Tuning a nanobody against the flagellar protein FliL

The target is FliL from Chromobacteriaceae, possibly just one domain of it: MQQKPKKKHEGPPIFEKMDTFVVNLAGNDGSLLQIDMQAELGDEEAKKKFADYAPKVRSAVILLLSSKTAAEVSTAEGKVKLKAQVKQIINEAMDAGEEPVVESVLFTSFIIQKQ

The starting binder is a 126-residue nanobody: QVQLVESGGGSVQAGGSLRLSCAASGNISSIETVGWFRQAPGKEREGVAALTWNGGSTYYADSVKGRFTVSLDNAKNTVYLQMNSLKPEDTALYYCAAFIVQVIGGGKRINLVDYWGQGTQVTVSA

Here is the predicted structure of the unmutated complex.
């Protein structure tokens, strides 16, 4: 049985760098998370929407990151879960429907540092 | 540099309302975002709502959408969390936090520092 092919975005994937996040982690142990990430977007329309929603997206991600403890995000499993949560919260902040506007999130730097 | 003082917590019956206040003082011009967080006994801290200081954009966790509203009074430098239709599961210690953006070399923006209030208790009885 032949499945109907999904329409895919044409051209190379678009990755938009986000400004660095530096947040104090929960748990009151003095830990800081410094994280760089990029959002994968499907086309130029998605890129424009991402730019238009940038302040709301940034506030949403800060809210999420500041709720995490170092223990939660130090493991490979914790990082996979966090990546999924970041993708979800960004799409919610952008009022995305059932089709996500941000298709994936990449962590390009992930540093936990005690002060 | 930035000081935050929460107030307005208390005890209410389910279905009731409370308004929390977060009064900011000090170097408030550097604030990018104010967030409300809560922590119930034995649970992890969770983000509830956020507001951008200079744009007024808001974000809400799914658990509170439609019931809670965050707002800013610029004249008083005070962020409010209006909590309506309260449920027993909203019982928690509520905190506000201010997130400061600093511009460093090359025009890069980072959230270098955050400041937290002392917390105000909200208790919702069945």

The site on FliL combines a strand (T20 to N24), the loop residue D19 just before it, and a helix carrying R58, S59, I62, L63 and S66. The nanobody's CDR3 loop reaches both strand and helix, while CDR1, CDR2 and part of the framework sit mainly against the helix. Numbering runs sequentially along each chain and follows no antibody scheme.

Every structure and binding outcome here is a computer prediction, with nothing measured. Each mutant is built from and compared with the reference, meaning the best design so far.

Q: Is FliL predicted to be bound less tightly after R109→L?

A: Yes, less tightly. In the starting nanobody, R109 of CDR3 rests against FliL's D19 and forms a salt bridge with it. Leucine has no charge to offer that aspartate, which may explain the drop, though the mutant cannot be placed reliably on the target.

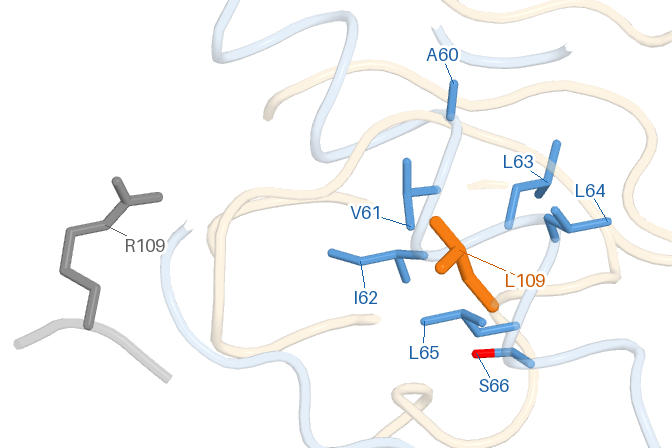
R109→L is overlaid on the reference pose with FliL's A60 to S66, showing the old side chain in gray, the new one in orange and target residues in blue. Throughout, dashed lines are the polar contacts of just the one model drawn; some don't hold up in repeat predictions, and the text doesn't count them.

Q: Is the N111→I mutant expected to hold onto FliL as well as before?

A: Yes, and far better. N111 in CDR3 hydrogen-bonds to FliL's R58 and touches its I62. Isoleucine gives up that bond, nestles against FliL's F21, R58 and I62, and pairs its backbone with the target's T20 and V22. The nanobody's R109 and V113 also gain backbone hydrogen bonds to the strand, although its T33 lets go of FliL's S59. A branched hydrophobic side chain probably anchors the loop so that it can run along the strand like part of a sheet. This mutant becomes the reference.

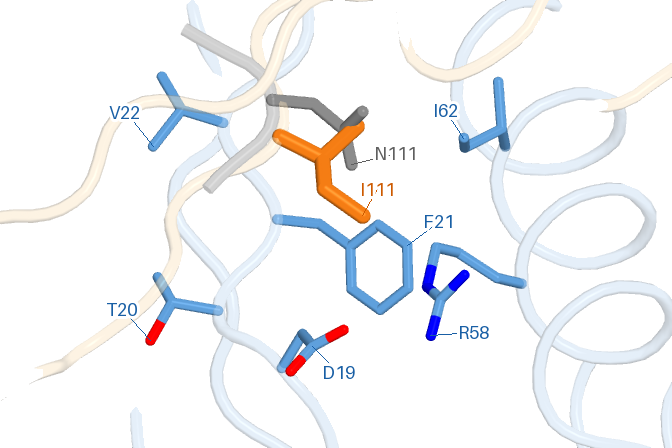
N111→I is shown with FliL's D19 to V22, R58 and I62.

Q: Does R109→N make the modelled association less stable?

A: Yes, much less stable. Asparagine only grazes FliL's T20, losing arginine's backbone pairing there and its salt bridge to the target's D19. The nanobody's K108 and I110 lose contacts with that threonine too. A short polar side chain seems unable to secure this stretch of CDR3.

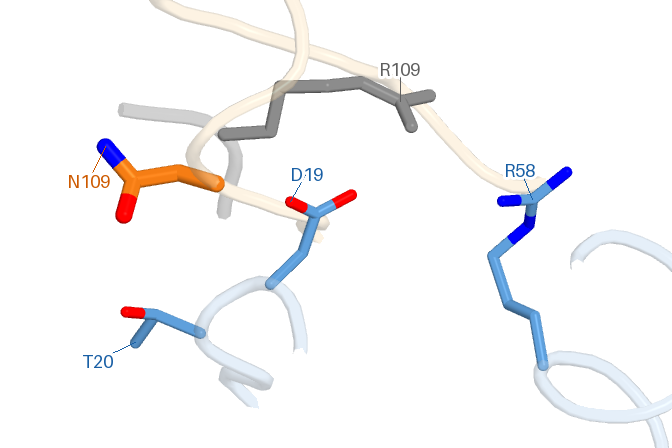
R109→N is shown with FliL's D19, T20 and R58.

Q: What does F99→N do to predicted binding strength?

A: It decreases sharply. F99 in CDR3 leans on I62 of the FliL helix, and with asparagine no dependable complex emerges. A small polar group is probably a poor partner for that greasy side chain.

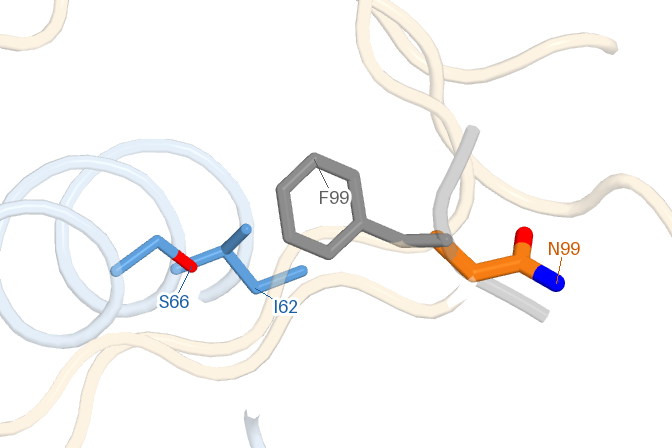
F99→N is overlaid on the reference pose beside FliL's I62 and S66.

Q: Is computed binding better after I110→K, or not?

A: It is much worse. I110 in CDR3 lies across FliL's T20 and V22, whereas lysine contacts its D19 instead. The nanobody's R109 stops packing against that aspartate, and its K108 loses a hydrogen bond to the strand. The new charge may pull the loop out of alignment.

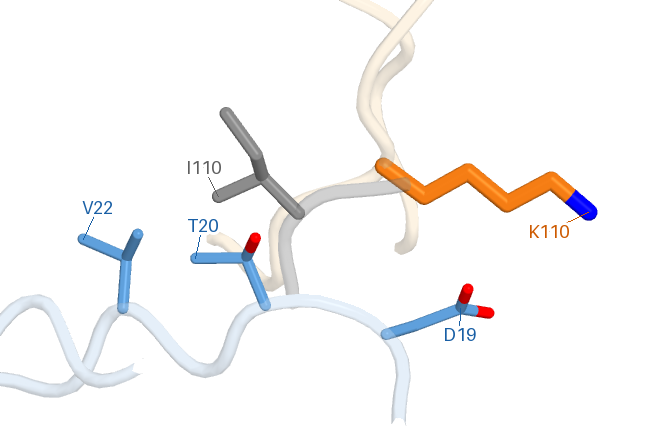
I110→K is shown with FliL's D19, T20 and V22.

Q: Is the E32→W mutant predicted to be a stronger binder?

A: No, a far weaker one. E32 in CDR1 forms a salt bridge with FliL's R58, while tryptophan merely brushes the target's P55, R58 and S59. The nanobody's R109 also loses its backbone bond to the strand. Bulk appears to be no substitute for the charge pair.

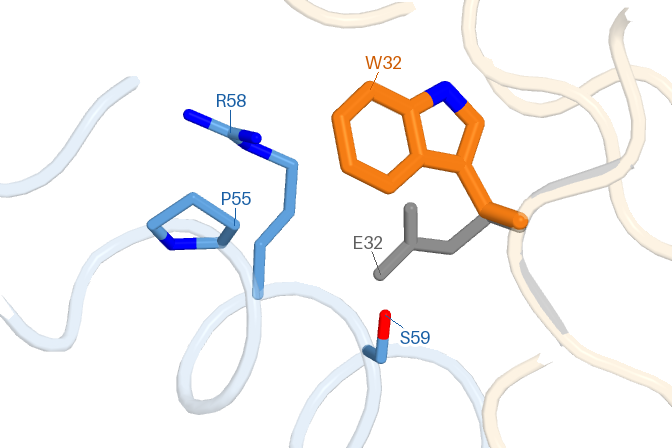
E32→W is shown near FliL's P55, R58 and S59, with the reference overlaid on the mutant's pose.

Q: Should we expect FliL to be bound less tightly after R109→G?

A: Yes, far less tightly. Glycine removes the side chain that pairs with FliL's D19, and its flexibility may also loosen the backbone bond to the target's T20. The mutant's placement is too uncertain to check either idea.

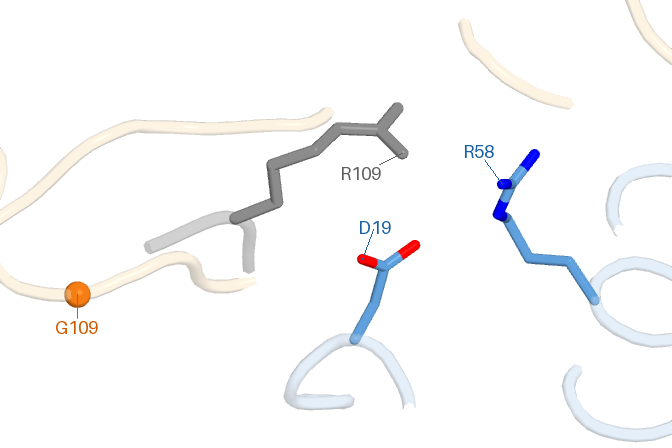
R109→G is overlaid on the reference pose beside FliL's D19 and R58.

Q: Does the modelled R109→Y mutant still hold onto FliL as well as the reference?

A: No, it holds on much less well. Tyrosine rests on FliL's T20 but has no salt bridge to its D19. The nanobody's I110 now pairs its backbone with the target's T20 and V22, suggesting that the loop has slipped along the strand.

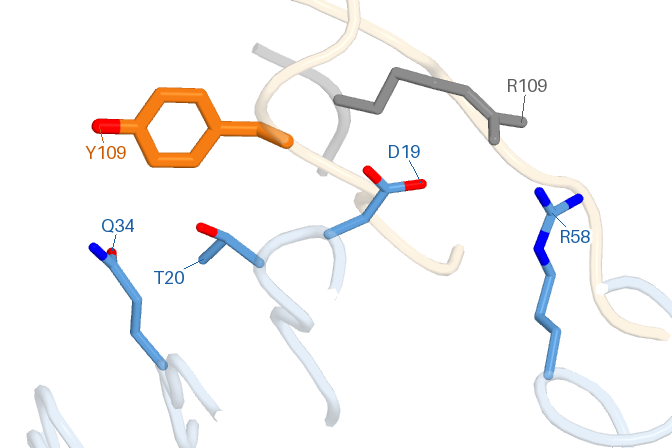
R109→Y is shown with FliL's D19, T20, Q34 and R58.

Q: Is F99→L predicted to make the complex less stable?

A: Yes, by a wide margin. Leucine still touches FliL's I62, but the nanobody's I111 no longer does, and its V113 loses hold of the target's V23 and N24. The phenyl ring may support the surrounding loop in a way that leucine cannot.

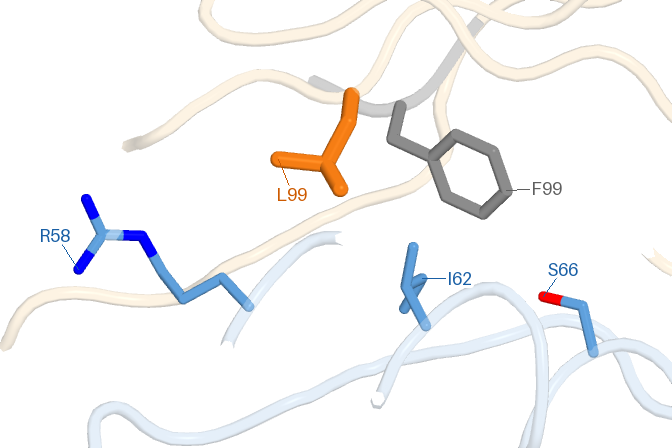
F99→L is shown with FliL's R58, I62 and S66.

Q: How does E32→P affect computed binding strength?

A: It falls steeply. The nanobody docks differently, with proline against FliL's Q85, Q88 and I89 and the salt bridge to its R58 gone. Both the lost charge and proline's constrained backbone could contribute.

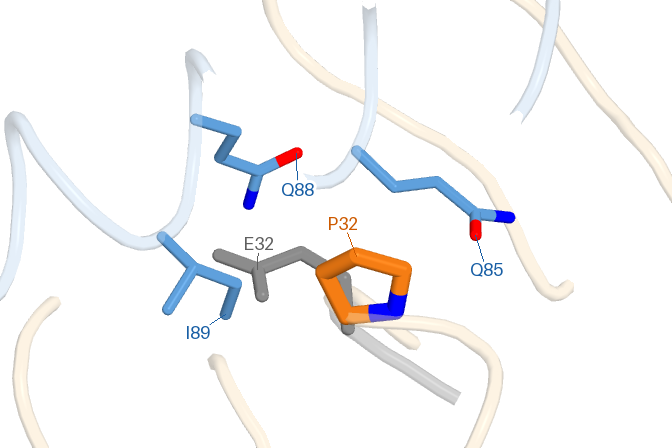
E32→P is shown near FliL's Q85, Q88 and I89, with the reference overlaid on the mutant's pose.

Q: Is predicted binding better after Y59→E, or not?

A: Better, yes. Y59 in CDR2 lies against FliL's K56, A60, L63 and A93. Glutamate trades the leucine contact for the target's S59, keeps the others and adds a salt bridge to its K56. The backbone of the nanobody's T58 gains a hydrogen bond to the same lysine. Matching a charge while retaining packing likely explains the gain. This mutant, carrying N111→I too, becomes the reference.

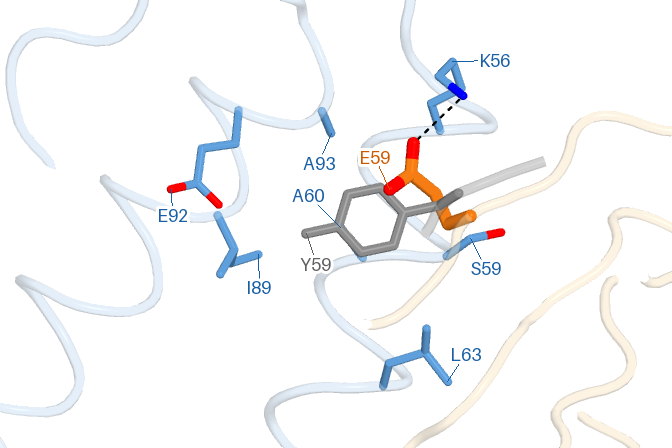
Y59→E is shown with FliL's K56, S59, A60, L63 and A93.

Q: Is the F99→Y mutant expected to be a stronger binder?

A: No, a much weaker one. Tyrosine adds only a hydroxyl to the ring that meets FliL's I62, yet no convincing binding arrangement results. Perhaps that hydroxyl lacks room or a polar partner.

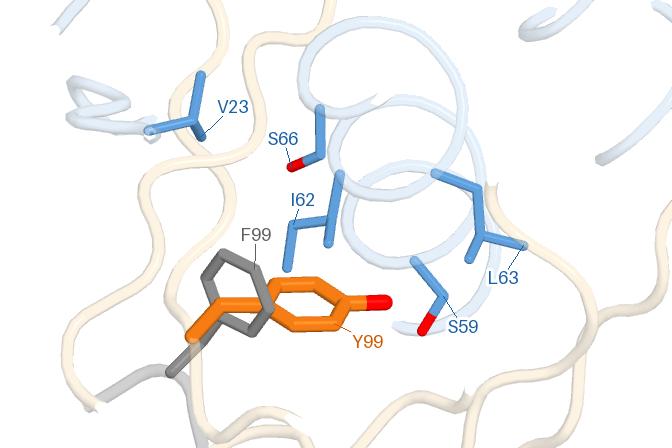
F99→Y is overlaid on the reference pose beside FliL's V23, S59, I62, L63 and S66.

Q: Will FliL be bound less tightly in the prediction after I110→R?

A: Yes, far less tightly. Isoleucine's fit against FliL's T20 and V22 gives way to a complex too uncertain to interpret. As with lysine, a long charged side chain seems ill suited to this face of the strand.

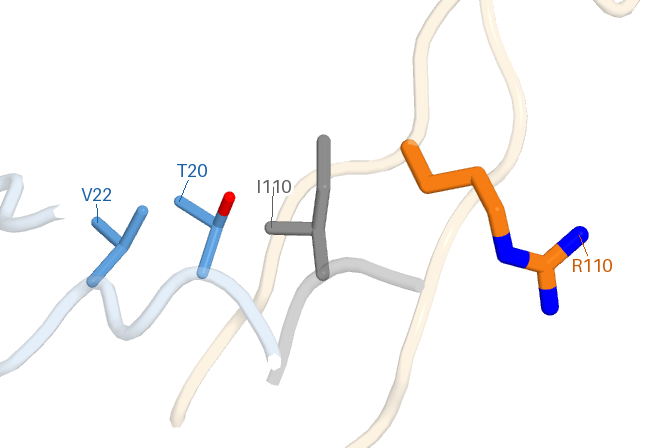
I110→R is overlaid on the reference pose beside FliL's T20 and V22.

Q: Is the E59→D mutant predicted to hold on as well as before?

A: No, much less well. Aspartate keeps the salt bridge to FliL's K56 and adds a hydrogen bond to its S59, but no longer packs against the target's K56 or A93. Since uncharged tyrosine makes both of those contacts, reach appears to matter here as well as charge.

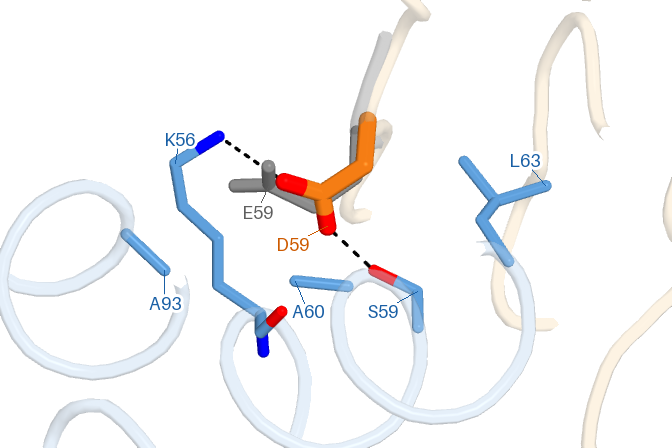
E59→D is shown with FliL's K56, S59, A60 and A93.

Q: Does I110→F make the computed association less stable?

A: Yes, less stable, though the drop is milder than with the charged swaps here. Phenylalanine keeps isoleucine's contacts with FliL's T20 and V22 and also reaches its Q34, so the contacts alone do not explain the loss.

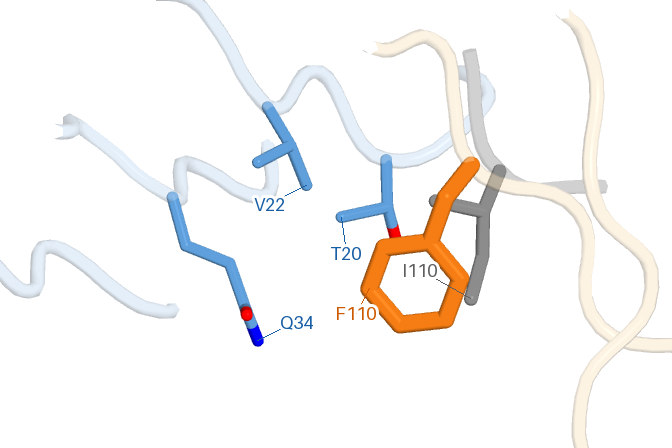
I110→F is shown with FliL's T20, V22 and Q34.

Q: What is the predicted impact of I111→K on binding strength?

A: It decreases greatly. The nanobody's I111 sits among FliL's D19, F21, R58 and I62, and the lysine mutant finds no trustworthy placement. A positive charge is probably unwelcome beside hydrophobic side chains and an arginine.

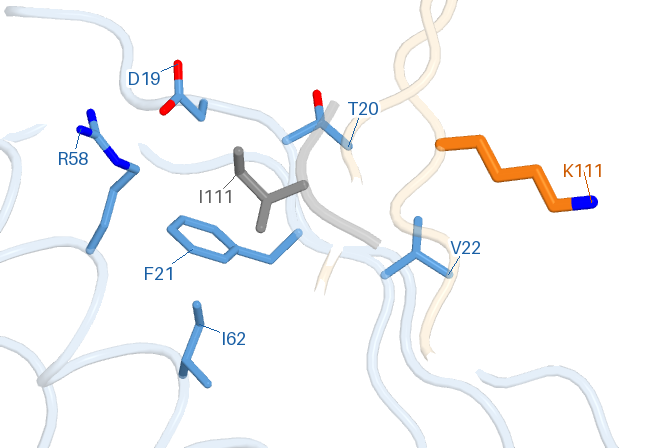
I111→K is overlaid on the reference pose beside FliL's D19 to V22, R58 and I62.

Q: With E59 now in the nanobody, is modelled binding better after F99→L, or not?

A: It is again far worse. This time there is no reliable complex to show whether leucine keeps phenylalanine's contact with FliL's I62. The CDR2 salt bridge apparently cannot make up for losing the ring.

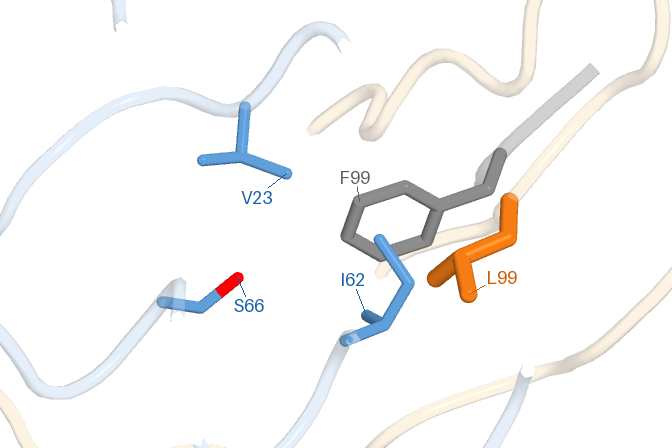
F99→L is shown with FliL's V23, I62 and S66.

The best design overall carries N111→I and Y59→E. It is predicted to bind far better than the start, with a confidently modelled interface.

Its sequence is: QVQLVESGGGSVQAGGSLRLSCAASGNISSIETVGWFRQAPGKEREGVAALTWNGGSTEYADSVKGRFTVSLDNAKNTVYLQMNSLKPEDTALYYCAAFIVQVIGGGKRIILVDYWGQGTQVTVSA

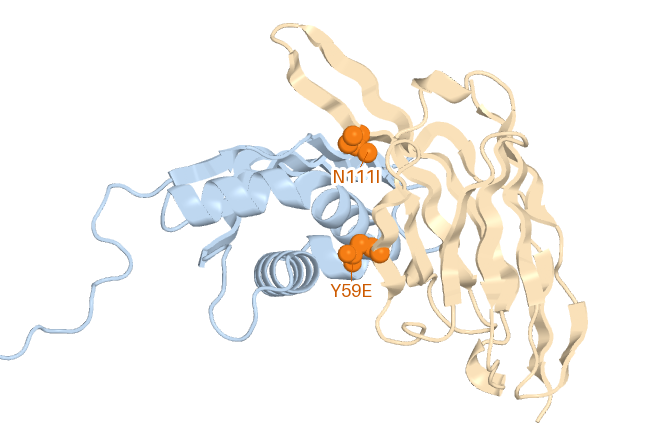
The whole final complex shows FliL in pale blue and the nanobody in pale orange, with the side chains changed by N111→I and Y59→E as orange spheres.

So what does FliL want from a binder? The predictions favor a CDR3 whose backbone pairs with the target strand at T20 and V22. Along that stretch of the nanobody, they prefer arginine at 109 to meet FliL's D19, isoleucine at 110 to cover the strand, and isoleucine at 111 to fit between strand and helix.

Against the helix, they favor phenylalanine at nanobody position 99 on FliL's I62, and glutamates at nanobody positions 32 and 59 opposite the target's R58 and K56, respectively. The framework's F37, R45 and G47 add contacts that these mutants leave untested.

The predictions argue against removing the nanobody's charge at 32 or 109, adding positive charge at 110 or 111, or enlarging 110 to a ring. Even modest-looking swaps deserve caution: leucine or tyrosine at 99 and aspartate at 59 all carry a large predicted cost.